# Side-chain replacements in a nanobody against ribosomal protein bL21

The nanobody covered a surface of bacterial large ribosomal subunit protein bL21 formed mainly by β-strands, where valines lay among polar and charged side chains. All structures and binding changes described here were computed from modelled interfaces, not measured.

Target sequence: MYAVIKTGGKQYVVEPGQVLKVEKLNLPEGSSVEFEALMVRDDNGVKVGEEAKGVKVKATVVRHGKGKKIIVFKYKAKKHYQRKYGHRQHFTELQINEIVS

Starting nanobody: EVQLVESGGGLVKPGGSLRLSCAASGFTFSDYRMAWFRQAPGKEREFVSAILTDGRGFYADSVKGRFTISRDNAKNSLYLQMNSLRAEDTAVYYCAALYDQSDSGHYAYWGQGTLVTVSS

The two are predicted to dock like this:
Amino acid sequence: MYAVIKTGGKQYVVEPGQVLKVEKLNLPEGSSVEFEALMVRDDNGVKVGEEAKGVKVKATVVRHGKGKKIIVFKYKAKKHYQRKYGHRQHFTELQINEIVS
Amino acid sequence: EVQLVESGGGLVKPGGSLRLSCAASGFTFSDYRMAWFRQAPGKEREFVSAILTDGRGFYADSVKGRFTISRDNAKNSLYLQMNSLRAEDTAVYYCAALYDQSDSGHYAYWGQGTLVTVSS
Repeated sequence: MYAVIKTGGKQYVVEPGQVLKVEKLNLPEGSSVEFEALMVRDDNGVKVGEEAKGVKVKATVVRHGKGKKIIVFKYKAKKHYQRKYGHRQHFTELQINEIVS
Repeated sequence: EVQLVESGGGLVKPGGSLRLSCAASGFTFSDYRMAWFRQAPGKEREFVSAILTDGRGFYADSVKGRFTISRDNAKNSLYLQMNSLRAEDTAVYYCAALYDQSDSGHYAYWGQGTLVTVSS
């Protein structure tokens, strides 16, 4: 069984027990969170749209963090100047507990 | 070679208790998140509980308040204390391991399982 959820403008395929990094959520560690499923697949087939309505994905916030450092390269030709600096994307890690209908 | 070996399963009456153990070898245990899953006959495998490298535990709603996950890094062992057992807890219980820094978020190593039967 798996479902598709949407959060932070991105879609994720999830299954029970999975650990998942998503765009940062403003929720404390240990918080419960639920997502509406956009799609669910189980032993009975695939449900989408109205058929997936009411299917919830239950998760717990594990932690917040920053992703891998992305090197941003700036160049100023007039001054023969180069500068590197890092930028990291903020994420929330989720423990997927259940898919319930 | 990675091995996860579950033990402690058996027959127990409703309301009873069991303690499951999982002995791990072949990897640095303290770097792995550990979990219990279970599978009843004719059903899909379901998540029971997980424990992080820092000792925080997580539970499916169906077992919250009745089951307690724990780990002993010195003994490379994972435990599940199961109290107030019910017939619906009857399943094969599997130990699983996930590298804490894994990008996939899917458990890489699995034990062979231990049978728990809750019956009058």

Numbering runs sequentially along each chain, without an antibody scheme. Each design was built from and compared with the template, the best design up to that point.

## Design 1: G105 to F

Checked in silico, G to F at position 105 made little difference to binding. This CDR3 residue kept its backbone hydrogen bond with target V19 and added packing against target Q18 and L20, without evident benefit. The starting nanobody remained the template.

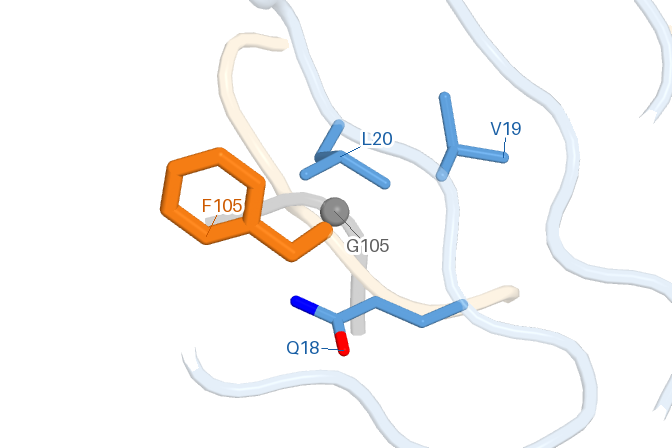
G to F at position 105, with the old residue gray, the new one orange, and target Q18, V19 and L20 blue. Here and below, any dashes link polar atoms that lie close in one sampled model; some don't hold up in repeat predictions, and the text doesn't count them.

## Design 2: L98 to F, G105 to L

L to F at position 98 with G to L at position 105 was predicted to be highly unfavorable for binding. Both original CDR3 residues contacted target V19. The variant could not be placed reliably, so crowding there was only a possible explanation.

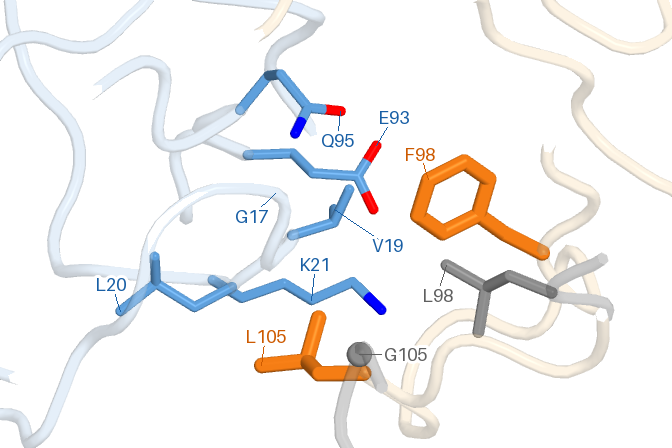
The F98 and L105 replacements near target G17, V19 and L20.

## Design 3: F58 to N

The binder bearing F to N at position 58 was predicted to engage the target less tightly than the template. In CDR2, F58 had rested against target T60, V62 and Q95. The smaller, polar asparagine only grazed this patch, suggesting lost nonpolar packing.

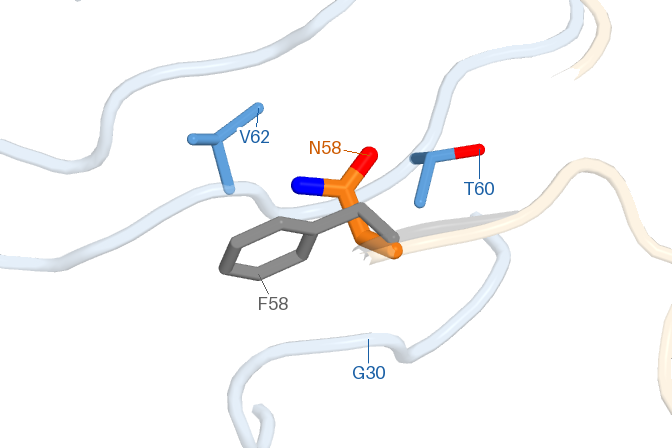
The N58 replacement near target G30, T60 and V62, with the old binder overlaid on the new pose.

## Design 4: R33 to K, A108 to D

With R to K at position 33 and A to D at position 108, the modelled grip tightened. CDR1 residue 33 kept its salt bridge with target E93, and residue 108 made no steady contact in either form. Binder D100 and D103 gained salt bridges with target R63 and K21, respectively, which may have helped. Both replacements entered the template.

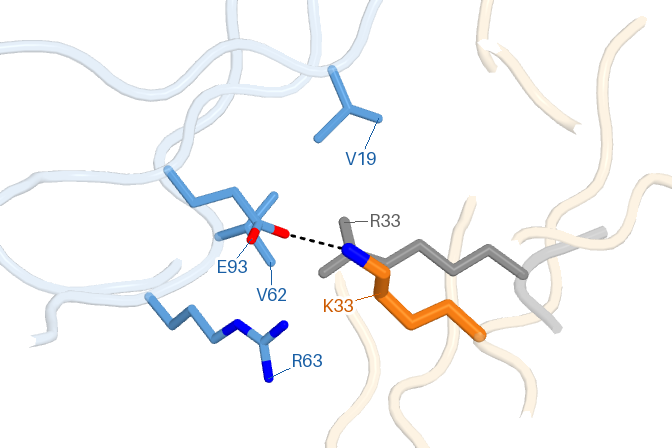
The K33 replacement near target R63 and E93.

## Design 5: F58 to S, Y59 to W

The model suggested that F to S at position 58 with Y to W at position 59 lowered affinity. Serine gave up the ring's packing against target E29, G30 and V62, the likelier cause, since residue 59 merely brushed target T60 in both forms.

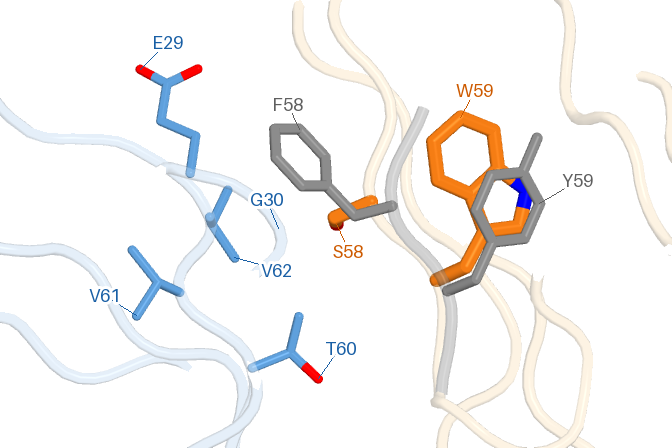
The S58 and W59 replacements near target E29, T60 and V62.

## Design 6: L52 to N, L98 to V

In silico, L to N at position 52 with L to V at position 98 looked like a major downgrade. The leucines had covered target V62 and V19, respectively. Polar or shorter side chains may cover valines poorly, but no dependable pose emerged to confirm this.

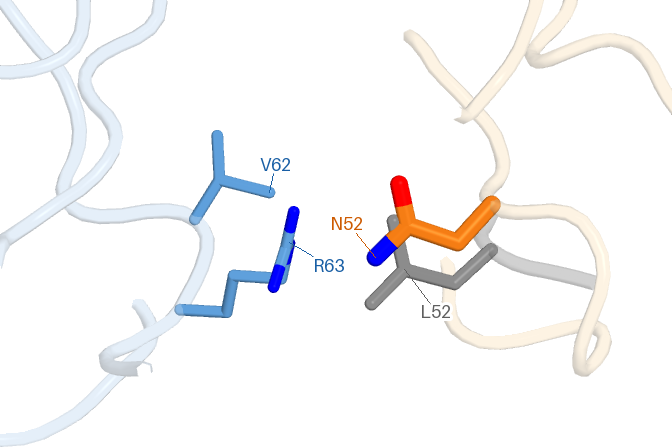
The N52 replacement near target V62 and R63.

## Design 7: R56 to K

R to K at position 56 was computed to be roughly neutral for binding. Lysine preserved the CDR2 salt bridge with target E29, suggesting that either positive side chain could serve. The template kept arginine.

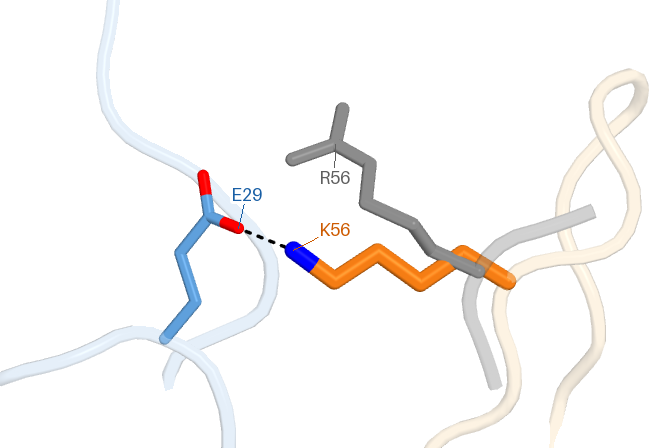
The K56 replacement near target E29.

## Design 8: D100 to W, H106 to P

The binder bearing D to W at position 100 and H to P at position 106 was expected to bind less tightly than the template. CDR3 lost its salt bridge with target R63 and most of residue 106's contact with target Q18. New contacts from binder S104 to target L20 and K21 apparently did not compensate.

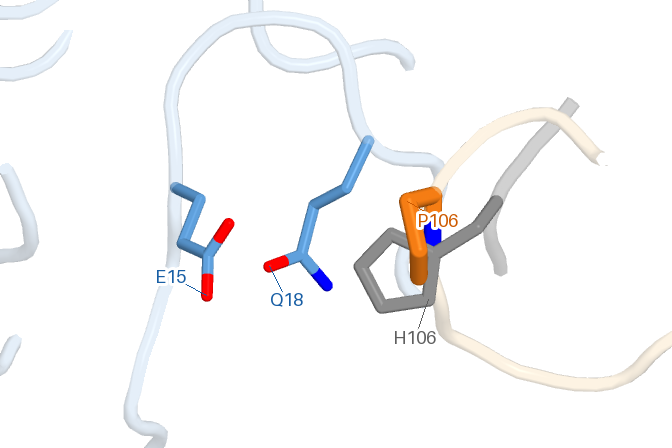
The P106 replacement near target E15 and Q18.

## Design 9: D100 to G, G105 to I

With D to G at position 100 and G to I at position 105, the predicted grip loosened sharply. The original residues had bonded with target R63 and V19, respectively. Relocating a glycine could alter the shape of CDR3, although the variant's pose was too uncertain to tell.

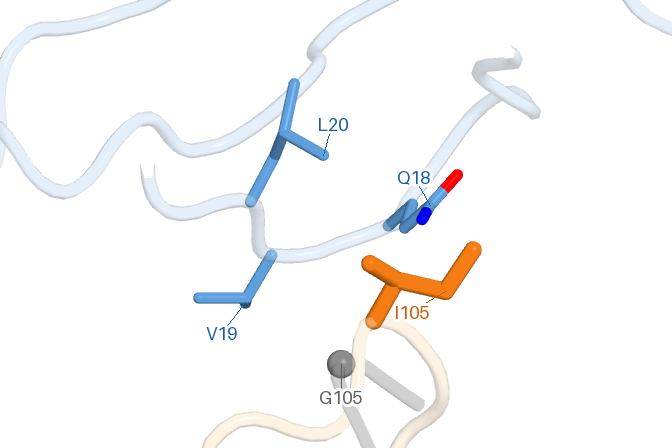
The I105 replacement, overlaid on the earlier pose, near target Q18, V19 and L20.

## Design 10: D100 to S, G105 to I

The model suggested that D to S at position 100 with G to I at position 105 left affinity far lower. The bridge to target R63 disappeared, while I105 kept the backbone bond with target V19 and leaned on target Q18. Binder L98 and H106 lost their packing on those two residues, so isoleucine may have displaced its neighbors.

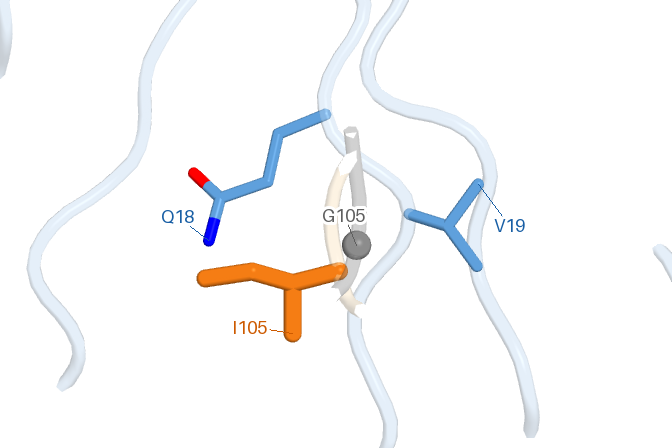
The I105 replacement near target Q18 and V19.

## Design 11: F58 to I, S102 to D

Checked computationally, F to I at position 58 with S to D at position 102 looked like an upgrade. Isoleucine retained nonpolar contact with target V62, and residue 102 had no steady partner before or after. Binder R56 gained packing on target E29 and a hydrogen bond to the target V62 backbone, perhaps outweighing the loss of binder D100's salt bridge. Both replacements were carried forward, their separate effects unresolved.

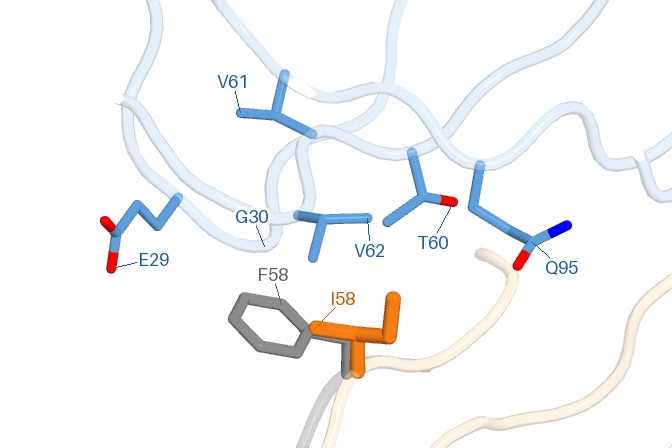
The I58 replacement near target E29, T60 and V62.

## Design 12: G105 to V, H106 to N

G to V at position 105 with H to N at position 106 was strongly unfavorable for predicted binding. The original pair had lain along target Q18 and V19. A β-branched valine may fit poorly there, but no trustworthy pose was obtained.

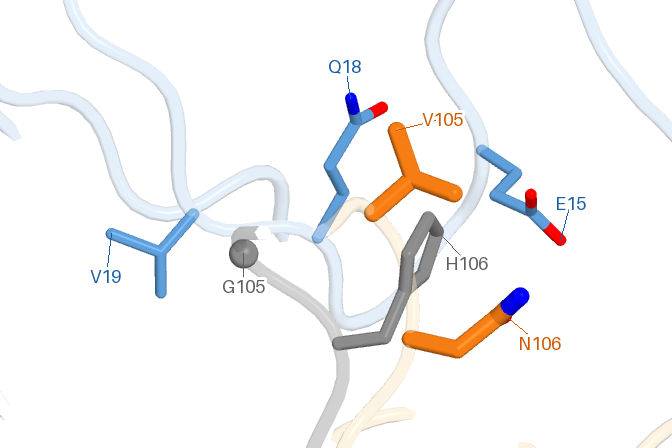
The V105 and N106 replacements near target E15, Q18 and V19.

## Design 13: Y107 to R

The binder bearing Y to R at position 107 was predicted to engage far less tightly than the template. This CDR3 tyrosine had packed against target V19 and hydrogen-bonded to target Q95. Flexible, charged arginine probably could not fill both roles, though its placement was uncertain.

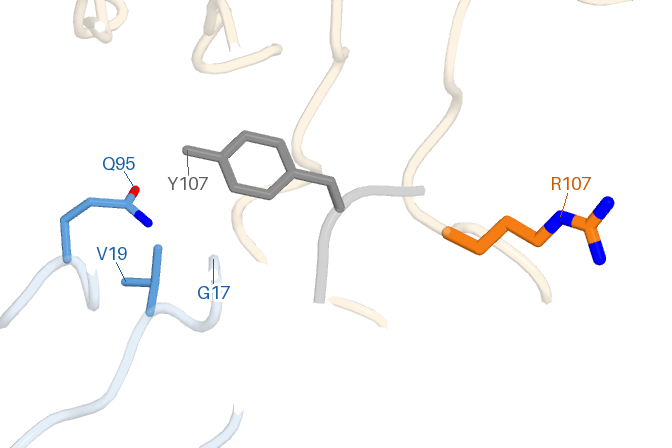
The R107 replacement, overlaid on the earlier pose, near target G17, V19 and Q95.

## Design 14: R56 to Y, D103 to W

With R to Y at position 56 and D to W at position 103, the computed grip weakened greatly. No reliable pose emerged, but neither uncharged aromatic could have reproduced the former salt bridges with target E29 and K21.

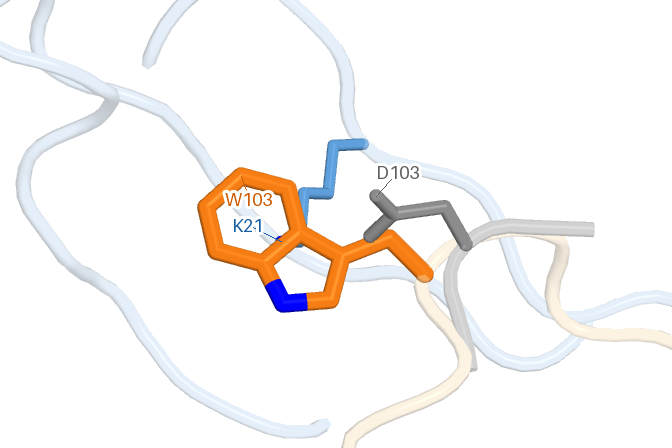
The W103 replacement, overlaid on the earlier pose, near target K21.

## Design 15: S104 to D

The model indicated that S to D at position 104 reduced affinity. Both residues only skimmed target Q18 and V19, so the contacts did not explain the decline. Repulsion from binder D102 and D103 was one possibility.

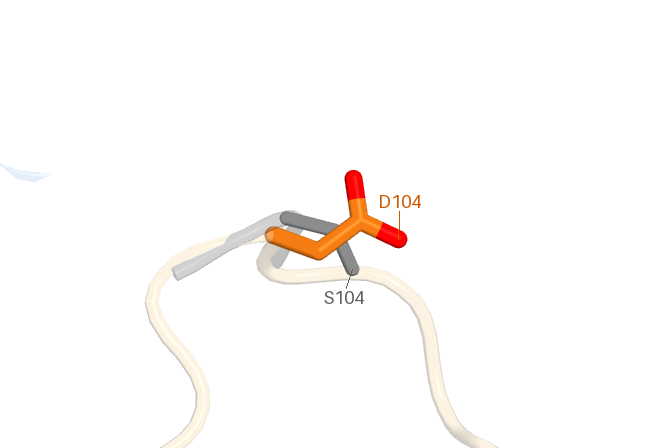
The D104 replacement, with no target residue close enough to draw.

## Design 16: R56 to N

Evaluated in silico, R to N at position 56 looked like a severe downgrade. Arginine had formed a salt bridge with target E29, packed against it and hydrogen-bonded to the target V62 backbone. Asparagine scarcely reached E29, suggesting a need for length and positive charge.

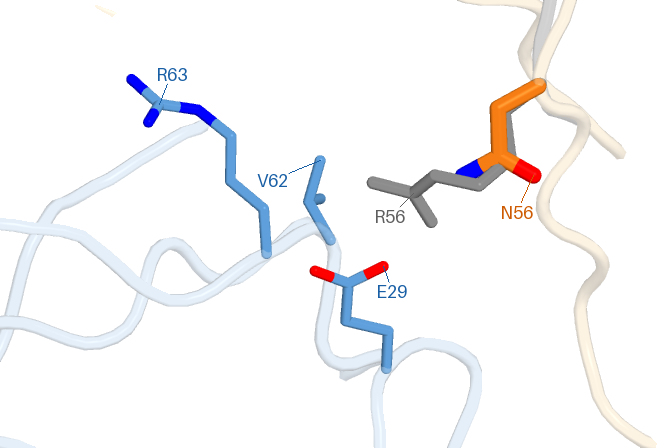
The N56 replacement near target E29, V62 and R63.

## Design 17: K33 to H, G105 to L

K to H at position 33 with G to L at position 105 was predicted to be very unfavorable for binding. Mostly neutral histidine would be unlikely to keep the bridge with target E93, and leucine added bulk beside target V19. Without a credible pose, neither explanation could be checked.

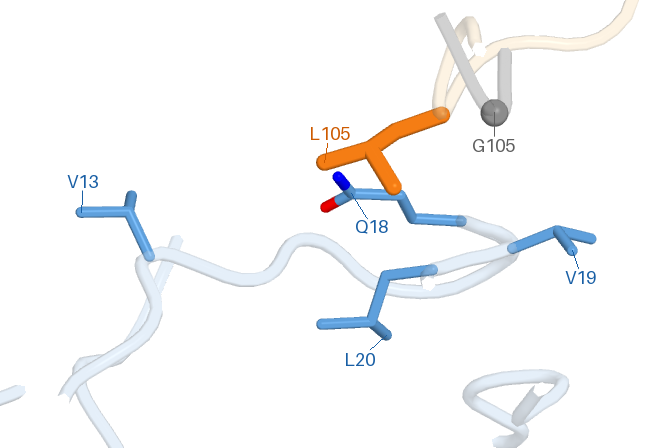
The L105 replacement, overlaid on the earlier pose, near target Q18, V19 and L20.

## Design 18: K33 to R

The binder bearing K to R at position 33 was predicted to engage more tightly than the template. Both residues bridged to target E93. Arginine's broader hydrogen-bonding group may have paired better, despite lying near the like-charged target R63. This return to the starting residue was retained.

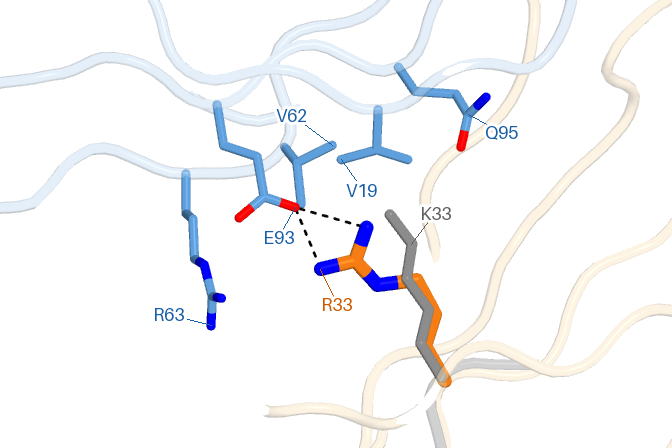
The R33 replacement near target R63 and E93.

## Design 19: D100 to N

The model suggested that D to N at position 100 left affinity about where it was. D100 had no steady target contact in this template, and asparagine gained none, so the charge appeared dispensable. The template was unchanged.

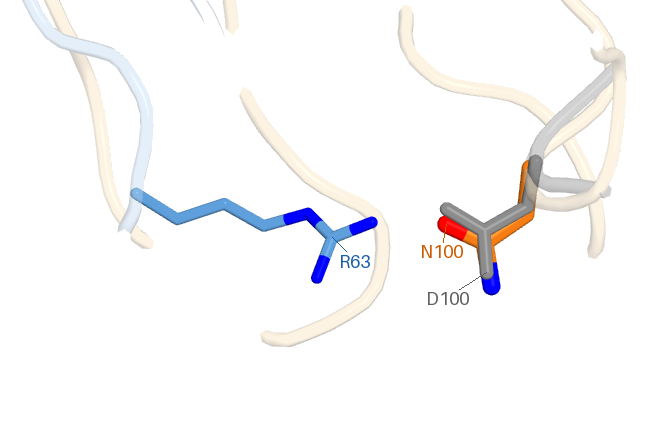
The N100 replacement near target R63.

## The resulting nanobody and the target's preferences

Design 18 was the best overall, with a confidently modelled interface and far better predicted binding than the start. It carried F to I at position 58, S to D at position 102 and A to D at position 108.

Final nanobody: EVQLVESGGGLVKPGGSLRLSCAASGFTFSDYRMAWFRQAPGKEREFVSAILTDGRGIYADSVKGRFTISRDNAKNSLYLQMNSLRAEDTAVYYCAALYDQDDSGHYDYWGQGTLVTVSS

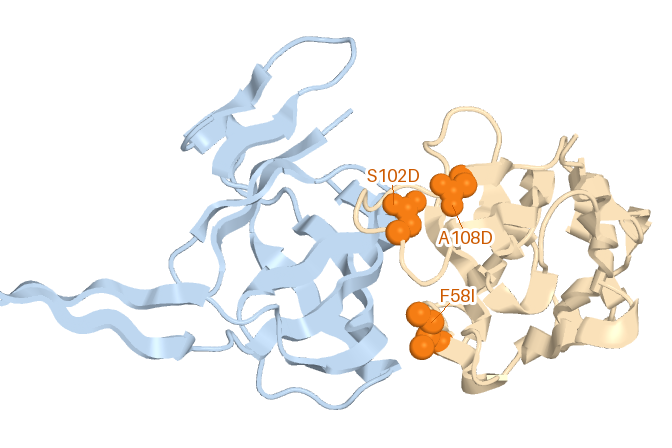
The final complex, with the target pale blue, the binder pale orange and side chains differing from the start as orange spheres.

The predictions favored nonpolar cover over two target valines. Binder L52 and I58 lay against target V62, while Y107 covered target V19 and hydrogen-bonded to target Q95. Framework F37 and F47 added packing but were never varied.

Around these contacts, the model preferred long, positive side chains: arginine at position 33 facing target E93, and arginine at position 56 facing target E29, where lysine was comparable in an earlier template. In CDR3, it supported keeping G105 on the target V19 backbone and H106 against target Q18. Binder D102 and D108 accompanied gains but made no steady contacts and were never tested alone.

The predictions argued against small polar residues at positions 56 and 58, arginine at 107 and aspartate at 104. Designs that replaced L98, or placed leucine, isoleucine or valine at 105, also fared much worse, although each carried a second replacement. Phenylalanine was tolerated at 105, so size alone did not appear to be the obstacle there.